# Side-chain chemistry at a nanobody interface with dynein light chain

A surface that sets charged, polar and aliphatic side chains close together is awkward to cover. A binder gains by burying the nonpolar groups, but must compensate every polar group it cuts off from water. The site considered here, a stretch of helix and strand on dynein light chain from Paragonimus, poses this problem to a nanobody.

Target sequence: MVTVDIRHTEMEDEMKTAAVDAATHASENFTTEKEMAAYIKSQFDKKFKPVWHCVAGRDFGSYVTHHGGHIIYFYIDDRAFLLFKTG

Starting nanobody: QVQLQESGGGLVQAGGSLRLSCAASGNIESIIAMGWYRQAPGKERELVASIFRFGSTNYADSVKGRFTISRDNAKNTVYLQMNSLKPEDTAVYYCAAPGPNIKRFNLGNPEDYAYWGQGTQVTVSS

Modelled complex:
């Protein structure tokens, strides 16, 4: 069964839910992490104000500067997603 | 708080169909996924089907090909279409959702779900 694991976030519930939704959809519909990240970034730029950035992969570290309240780092099964806003 | 209300249960003959509905109300922005569990007398609750907000679905092996979960986001309602029903599908069916503050949840673990409906009885006669 699918496991969701939110490791770090500053997001409110609506935005957090949207991030997991977008990543779940991306995992089902694309085969490369680049395509998944592009989809998630695009959805967030459309639904929330730009500019968003997304990294998807299996084993990476990250440290980024972001707009306050606008970061989430989470897993869908064994794939990690980092999603954050600058600007 | 989130409230979940099931409807659509009843008595049906084997081979028949039923459609269950689960309406969600309250602070629904926190609902990342919704699912159907069932519990037969003397047995533990088991996952039947689940759906993420934008359509990823999961099914128990025992219902694959017979049951379809879907959602209407405008109505905040999840449906379970149950076809080719068998006597072993007889159970109380519960709608469930994880809570807003869960850092980790597995769709198949009922302990990871915070909100539960009161249940609707489905009885399949031979």
């Amino acid at each position: 069964m699918v496991t969701v694991d939110i490791r770090h976030t500053e997001m409110e519930d609506e935005m957090k839910t949207a991030a997991v939704d977008a990543a779940t959809h991306a995992s089902e519909n694309f085969t490369t992490e680049k395509e998944m990240a592009a989809y998630i970034k695009s959805q967030f730029d459309k639904k929330f104000k730009p500019v968003w950035h997304c990294v998807a992969g299996r084993d990476f570290g990250s440290y980024v500067t972001h707009h306050g309240g606008h970061i989430i780092y989470f897993y869908i099964d064994d794939r990690a997603f980092l999603l954050f806003k600058t600007g | 708080q989130v409230q979940l209300q099931e409807s659509g249960g009843g008595l049906v003959q084997a081979g028949g169909s039923l459609r269950l509905s689960c309406a969600a109300s309250g602070n629904i922005e926190s609902i990342i996924a919704m699912g159907w569990y069932r519990q037969a007398p003397g047995k533990e609750r088991e996952l039947v089907a689940s759906i993420f907000r934008f359509g990823s679905t999961n099914y128990a092996d025992s219902v694959k090909g017979r049951f379809t979960i879907s959602r209407d986001n405008a109505k905040n309602t999840v449906y379970l279409q149950m076809n080719s029903l068998k006597p072993e599908d007889t159970a109380v069916y519960y709608c469930a959702a994880p809570g807003p503050n869960i850092k980790r949840f597995n769709l198949g673990n009922p302990e990871d779900y915070a909100y539960w409906g009161q249940g609707t009885q489905v009885t399949v006669s031979s």

Residues are numbered sequentially along each chain, not by an antibody scheme. All structures and changes in binding are computed, and none is measured. Each mutant is compared with the template, the best design so far. The first template is the starting nanobody, whose placement on the target is uncertain.

## 1. F105→G and L107→I

Introducing F105→G and L107→I in CDR3 is predicted to lower binding. The first swap removes an aromatic ring and frees the backbone, while the second moves a branch closer to the main chain. Neither design docks reliably, so contacts cannot explain the loss, and the template stays.

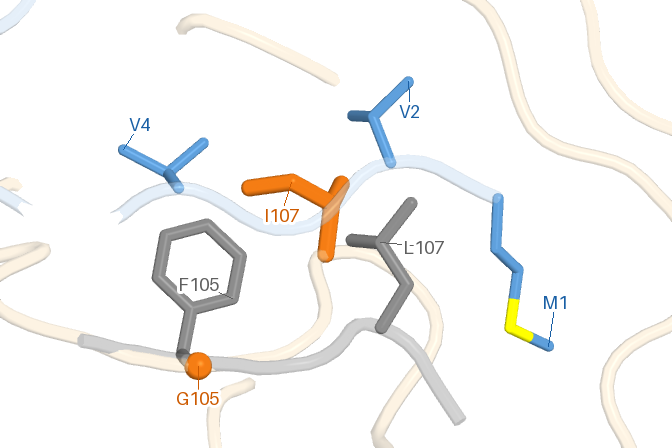
F105→G and L107→I near target M1, V2 and V4, with old side chains gray, new ones orange and target residues blue. In every panel, a dashed line is a polar contact in that particular model; the text follows the consensus of the predictions, so the two can differ.

## 2. I32→K and F54→Y

Swap in I32→K in CDR1 and F54→Y in CDR2, and the nanobody ends up a weaker predicted binder. The pair adds a positive charge and a hydroxyl to nonpolar side chains. The pose remains uncertain and neither swap can be singled out, so both are dropped.

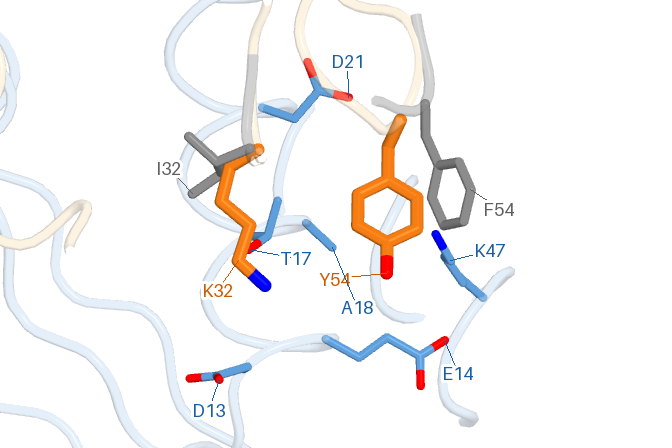
I32→K and F54→Y near target D13, T17, A18 and D21, with the old binder superposed on the new pose.

## 3. F54→Y and N58→Q

The F54→Y, N58→Q variant is expected to bind more avidly than the template. A credible pose now emerges. Y54 lies against target T17, A18, D21 and K47, and its backbone hydrogen-bonds to D21. Q58, also in CDR2, meets target V2 and hydrogen-bonds to E28, perhaps helped by its extra methylene. Both swaps are carried forward.

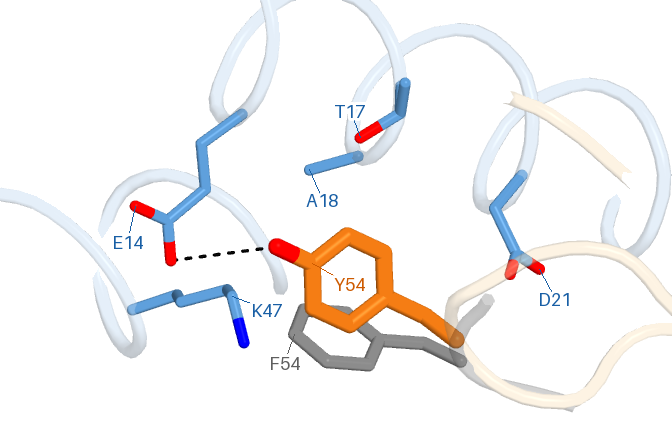
F54→Y near target T17, A18, D21 and K47, with the old binder superposed on the new pose.

## 4. S30→A, S56→A and R104→K

Introducing S30→A, S56→A and R104→K leaves predicted binding about the same. In CDR1, A30 only grazes target D13, where serine rested. A56 trades a hydrogen bond to the target's H25 backbone for one from its own backbone to D21. In CDR3, K104 stays against target T3 and D5 but loses arginine's salt bridge to D5. Gains and losses may cancel, and the template stays.

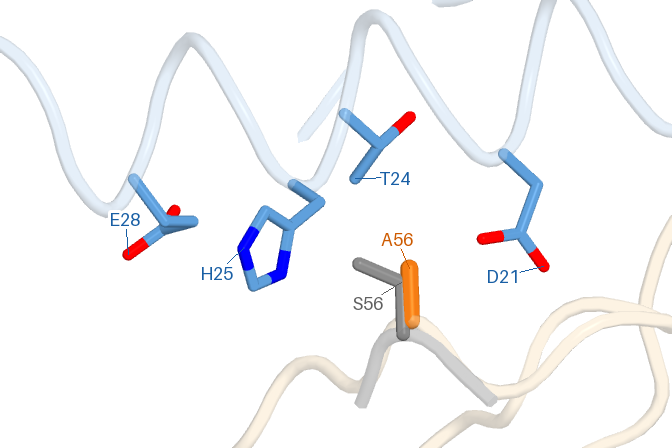
S56→A beside target D21, T24, H25 and E28.

## 5. I32→M and K103→D

Swap in I32→M and K103→D, and the model binds much like the template. Methionine keeps isoleucine's contacts with target T17 and V20 and also reaches K16. CDR3 position 103 bonds backbone to backbone with target I6 whichever charge it carries, while binder R104 leaves target T3. Neither swap is kept.

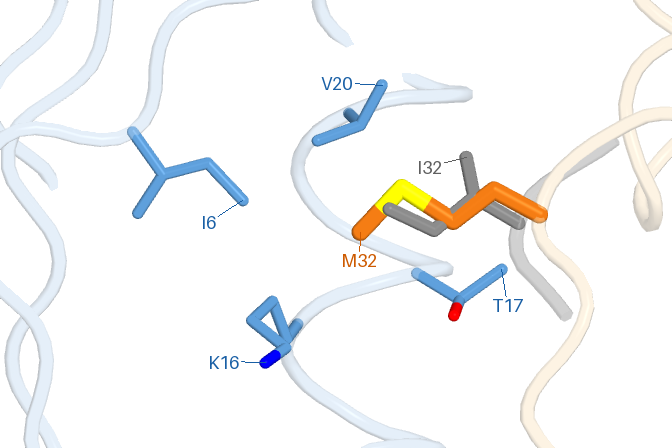
I32→M beside target I6, K16, T17 and V20.

## 6. G108→D

The G108→D variant is predicted to bind less avidly than the template. This CDR3 glycine only brushes target M1, yet with aspartate the pose becomes uncertain. The loop may need glycine's backbone freedom, or may accommodate a charge poorly here. Glycine stays.

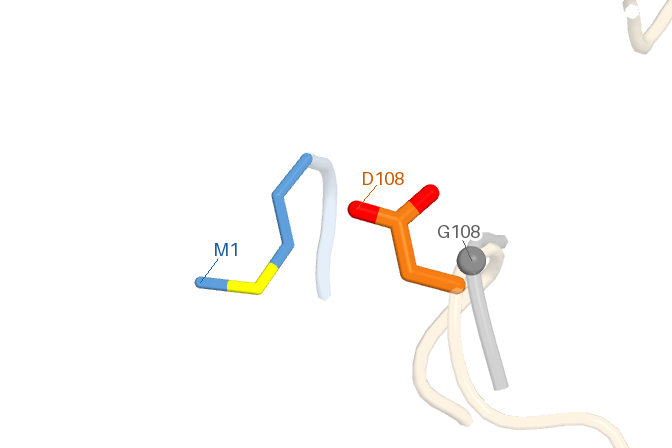
G108→D beside target M1.

## 7. G55→V, K103→D and N106→S

Introducing G55→V, K103→D and N106→S raises predicted binding. V55 keeps the backbone hydrogen bond to target D21 and adds a side chain against H25. D103 retains its backbone pairing with target I6 and this time forms a salt bridge with K16, a residue lysine would tend to repel. S106 preserves the hydrogen bond to target T3 and nestles against it.

Elsewhere, binder I102 gains target K16, while binder F52 and R104 lose target V20 and T3, respectively. The swaps enter the template together, and the credit cannot be divided.

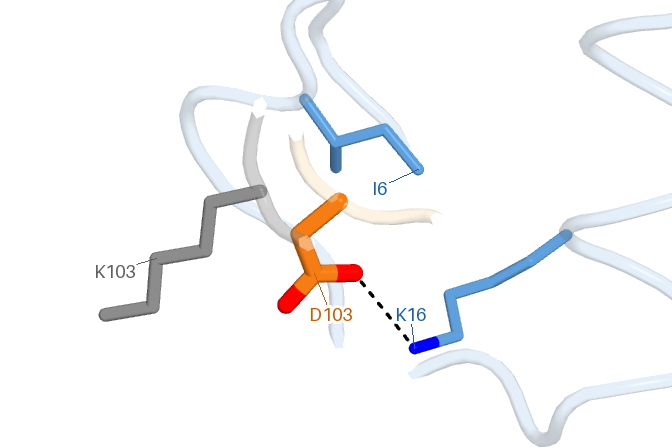
K103→D beside target I6 and K16.

## 8. I32→M

Swap in I32→M alone and predicted binding stays about level. Methionine again adds target K16 to T17 and V20, and binder F52 regains V20, but binder I102 loses K16. The longer side chain seems to redistribute contact without improving the fit, so isoleucine stays.

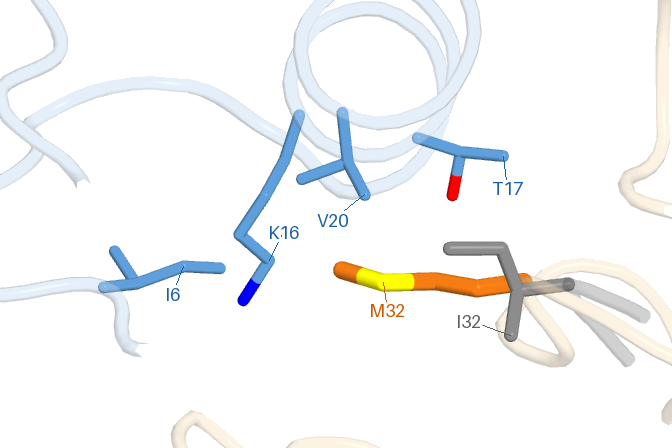
I32→M beside target I6, K16, T17 and V20.

## 9. S56→A

The S56→A variant is expected to bind more avidly than the template. Serine's side-chain hydrogen bonds to target D21 and H25 disappear. Alanine keeps the backbone bond to D21 and fits against target D21, T24 and H25, while the backbone of binder R53 gains a bond to D21.

Removing the hydroxyl may let CDR2 settle better around the carboxylate. The same swap showed no net benefit in mutant 4, but had companions and a different template. A56 is carried forward.

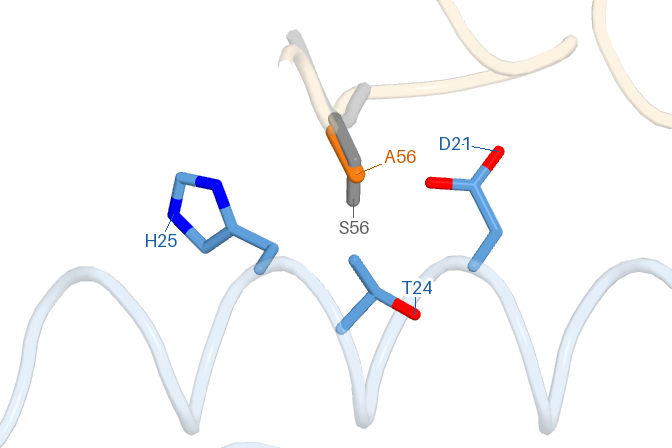
S56→A beside target D21, T24 and H25.

## 10. Q58→L and R104→K

Introducing Q58→L and R104→K raises predicted binding. Leucine gives up the hydrogen bond to target E28 but still touches V2 and E28 and now reaches T24. Lysine rests against target D5 without arginine's salt bridge. Binder V55 also closes on target D21, and binder I102 on target I6. Better packing plausibly outweighs the lost polar bonds, although neither swap is isolated. Both are kept.

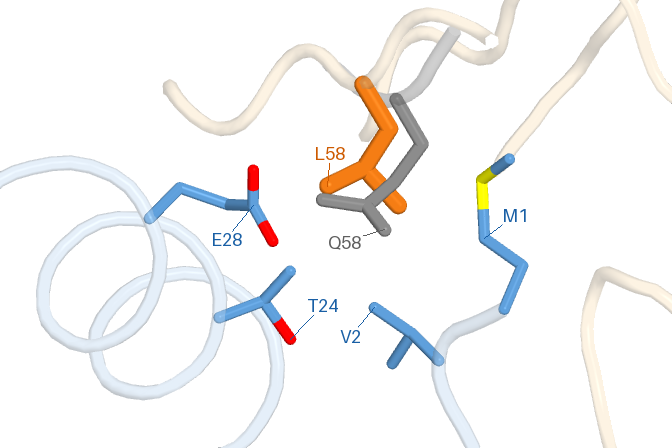
Q58→L beside target M1, V2, T24 and E28.

## 11. V55→T and F105→V

Swap in V55→T and F105→V, and the nanobody ends up a weaker predicted binder. Threonine, shaped like valine but polar, keeps the backbone bond to target D21 and the contact with H25, yet no longer sits snugly against D21. V105 still pairs with and touches target V4, using a smaller side chain. Either reduction in nonpolar surface could be responsible, and both swaps are dropped.

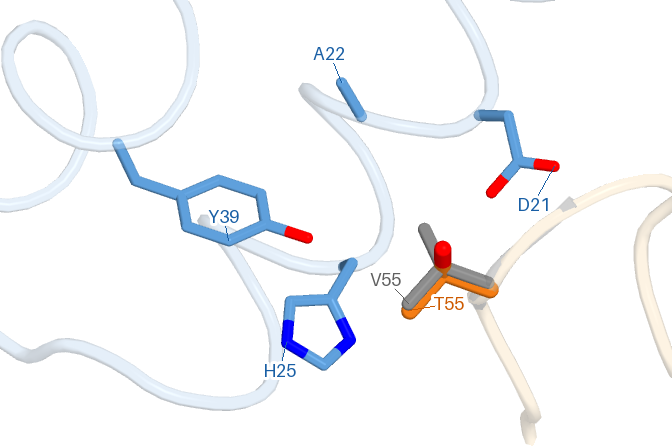
V55→T beside target D21, A22, H25 and Y39.

## 12. I32→M

On this template, the I32→M variant is predicted to bind less avidly. Methionine meets target K16, T17 and V20 as before, and binder D103 gains side contact with target I6. However, the contacts that binder V55 and I102 acquired in mutant 10 are lost. A swap tolerated earlier may disturb a closer-fitting interface, and isoleucine stays.

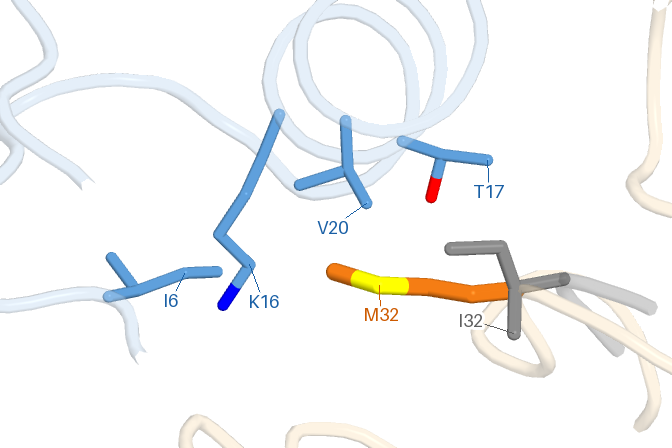
I32→M beside target I6, K16, T17 and V20.

## 13. N101→S

Introducing N101→S in CDR3 lowers predicted binding. Neither residue makes lasting contact with the target, so the interface offers no explanation. Asparagine may help shape the loop, and it is retained.

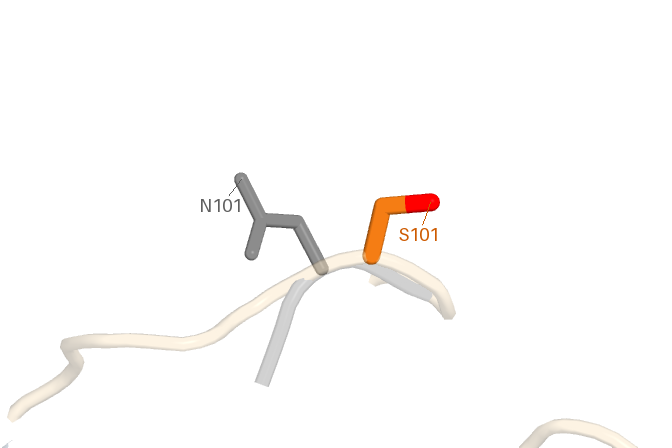
N101→S, with no target residue near enough to draw.

## 14. R53→Y and Y59→F

Swap in R53→Y and Y59→F, both in CDR2, and the modelled binding weakens. Arginine lay against target T17 with its backbone bonded to D21, whereas tyrosine only skims both. F59 loses a marginal contact with target M1. Binder V55 also loosens against target D21, and binder I102 leaves target I6 and K16. This suggests a disturbance spanning both loops, and neither swap is kept.

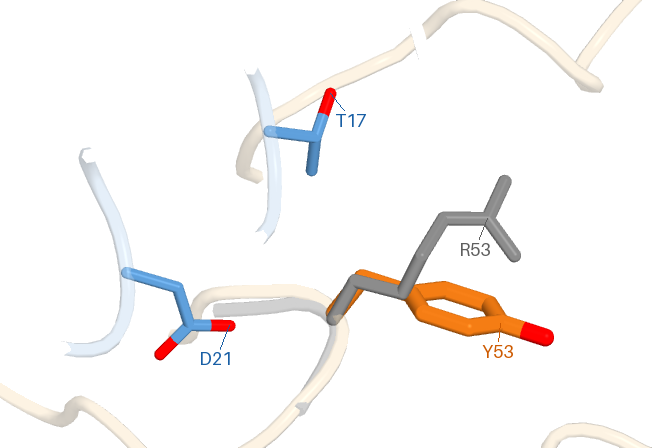
R53→Y beside target T17 and D21.

## 15. Y54→F, F105→L and L107→V

The Y54→F, F105→L, L107→V variant is expected to bind about as well as the template. F54 keeps tyrosine's contacts and adds target K47, so the hydroxyl appears dispensable. L105 and V107 preserve backbone pairing with target V4 and V2, respectively, although L105 loses side-chain contact with V4 and binder S106 releases target T3. The template is unchanged.

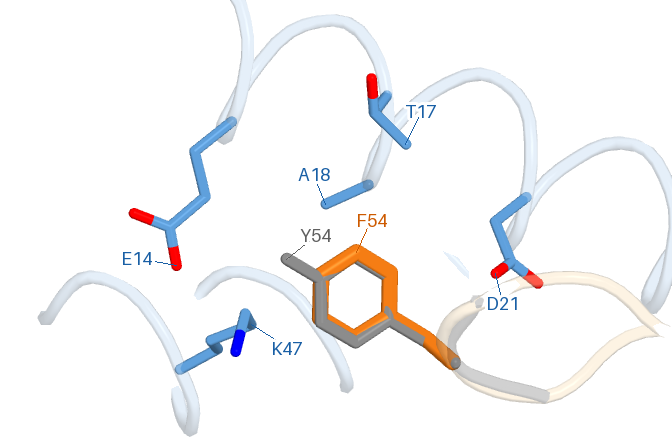
Y54→F beside target T17, A18, D21 and K47.

## 16. E29→D, P100→K and G108→D

Introducing E29→D, P100→K and G108→D lowers predicted binding. Position 29 in CDR1 and position 100 in CDR3 stay clear of the target, though losing proline may loosen CDR3. Where glycine brushed target M1 and V2, D108 rests on M1 and hydrogen-bonds to its backbone. These added contacts do not explain the loss, which echoes that of G108→D alone. All three swaps are dropped.

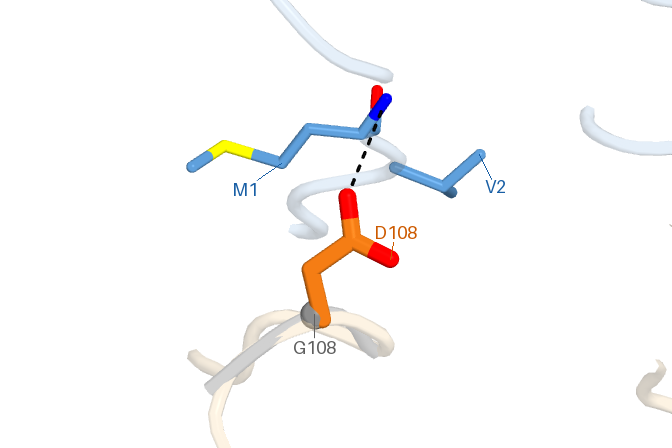
G108→D beside target M1 and V2.

## What the target favors

The best design is mutant 10, which has a well-defined modelled interface and is predicted to bind far better than the start. It carries F54→Y, G55→V, S56→A, N58→L, K103→D, R104→K and N106→S.

Final nanobody: QVQLQESGGGLVQAGGSLRLSCAASGNIESIIAMGWYRQAPGKERELVASIFRYVATLYADSVKGRFTISRDNAKNTVYLQMNSLKPEDTAVYYCAAPGPNIDKFSLGNPEDYAYWGQGTQVTVSS

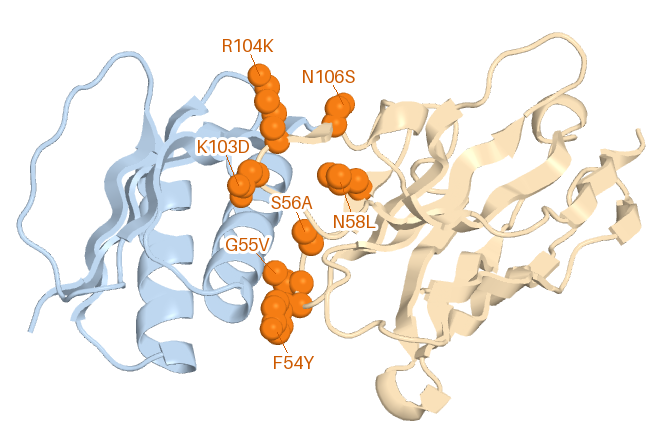
The final complex, with the target pale blue, the binder pale orange and side chains that differ from the start as orange spheres.

The predictions favor a binder that grips both helix and strand, largely through its backbone. On the helix, target D21 accepts hydrogen bonds from the main chain of binder residues 53 to 56. The favored side chains around it are arginine at 53, an aromatic ring at 54, valine at 55 and alanine at 56. Binder L58 spans target V2, T24 and E28, while F52 covers target D21 and T24, and I32 covers target T17 and V20.

Along the strand, binder positions 103, 105 and 107 pair with the backbone of target I6, V4 and V2. The models favor aspartate at 103 opposite target K16, nonpolar residues at 102, 105 and 107, and serine at 106 beside target T3. Binder K104 lies against target D5 with no apparent need for a salt bridge, and framework L47 covers target M1.

The predictions argue against aspartate at binder position 108, serine at 101, a hydroxyl at 56 and, once the interface fits closely, methionine at 32. Lysine at 32, tyrosine at 53, threonine at 55 and glycine or valine at 105 are also suspect, although each was tested only alongside another swap.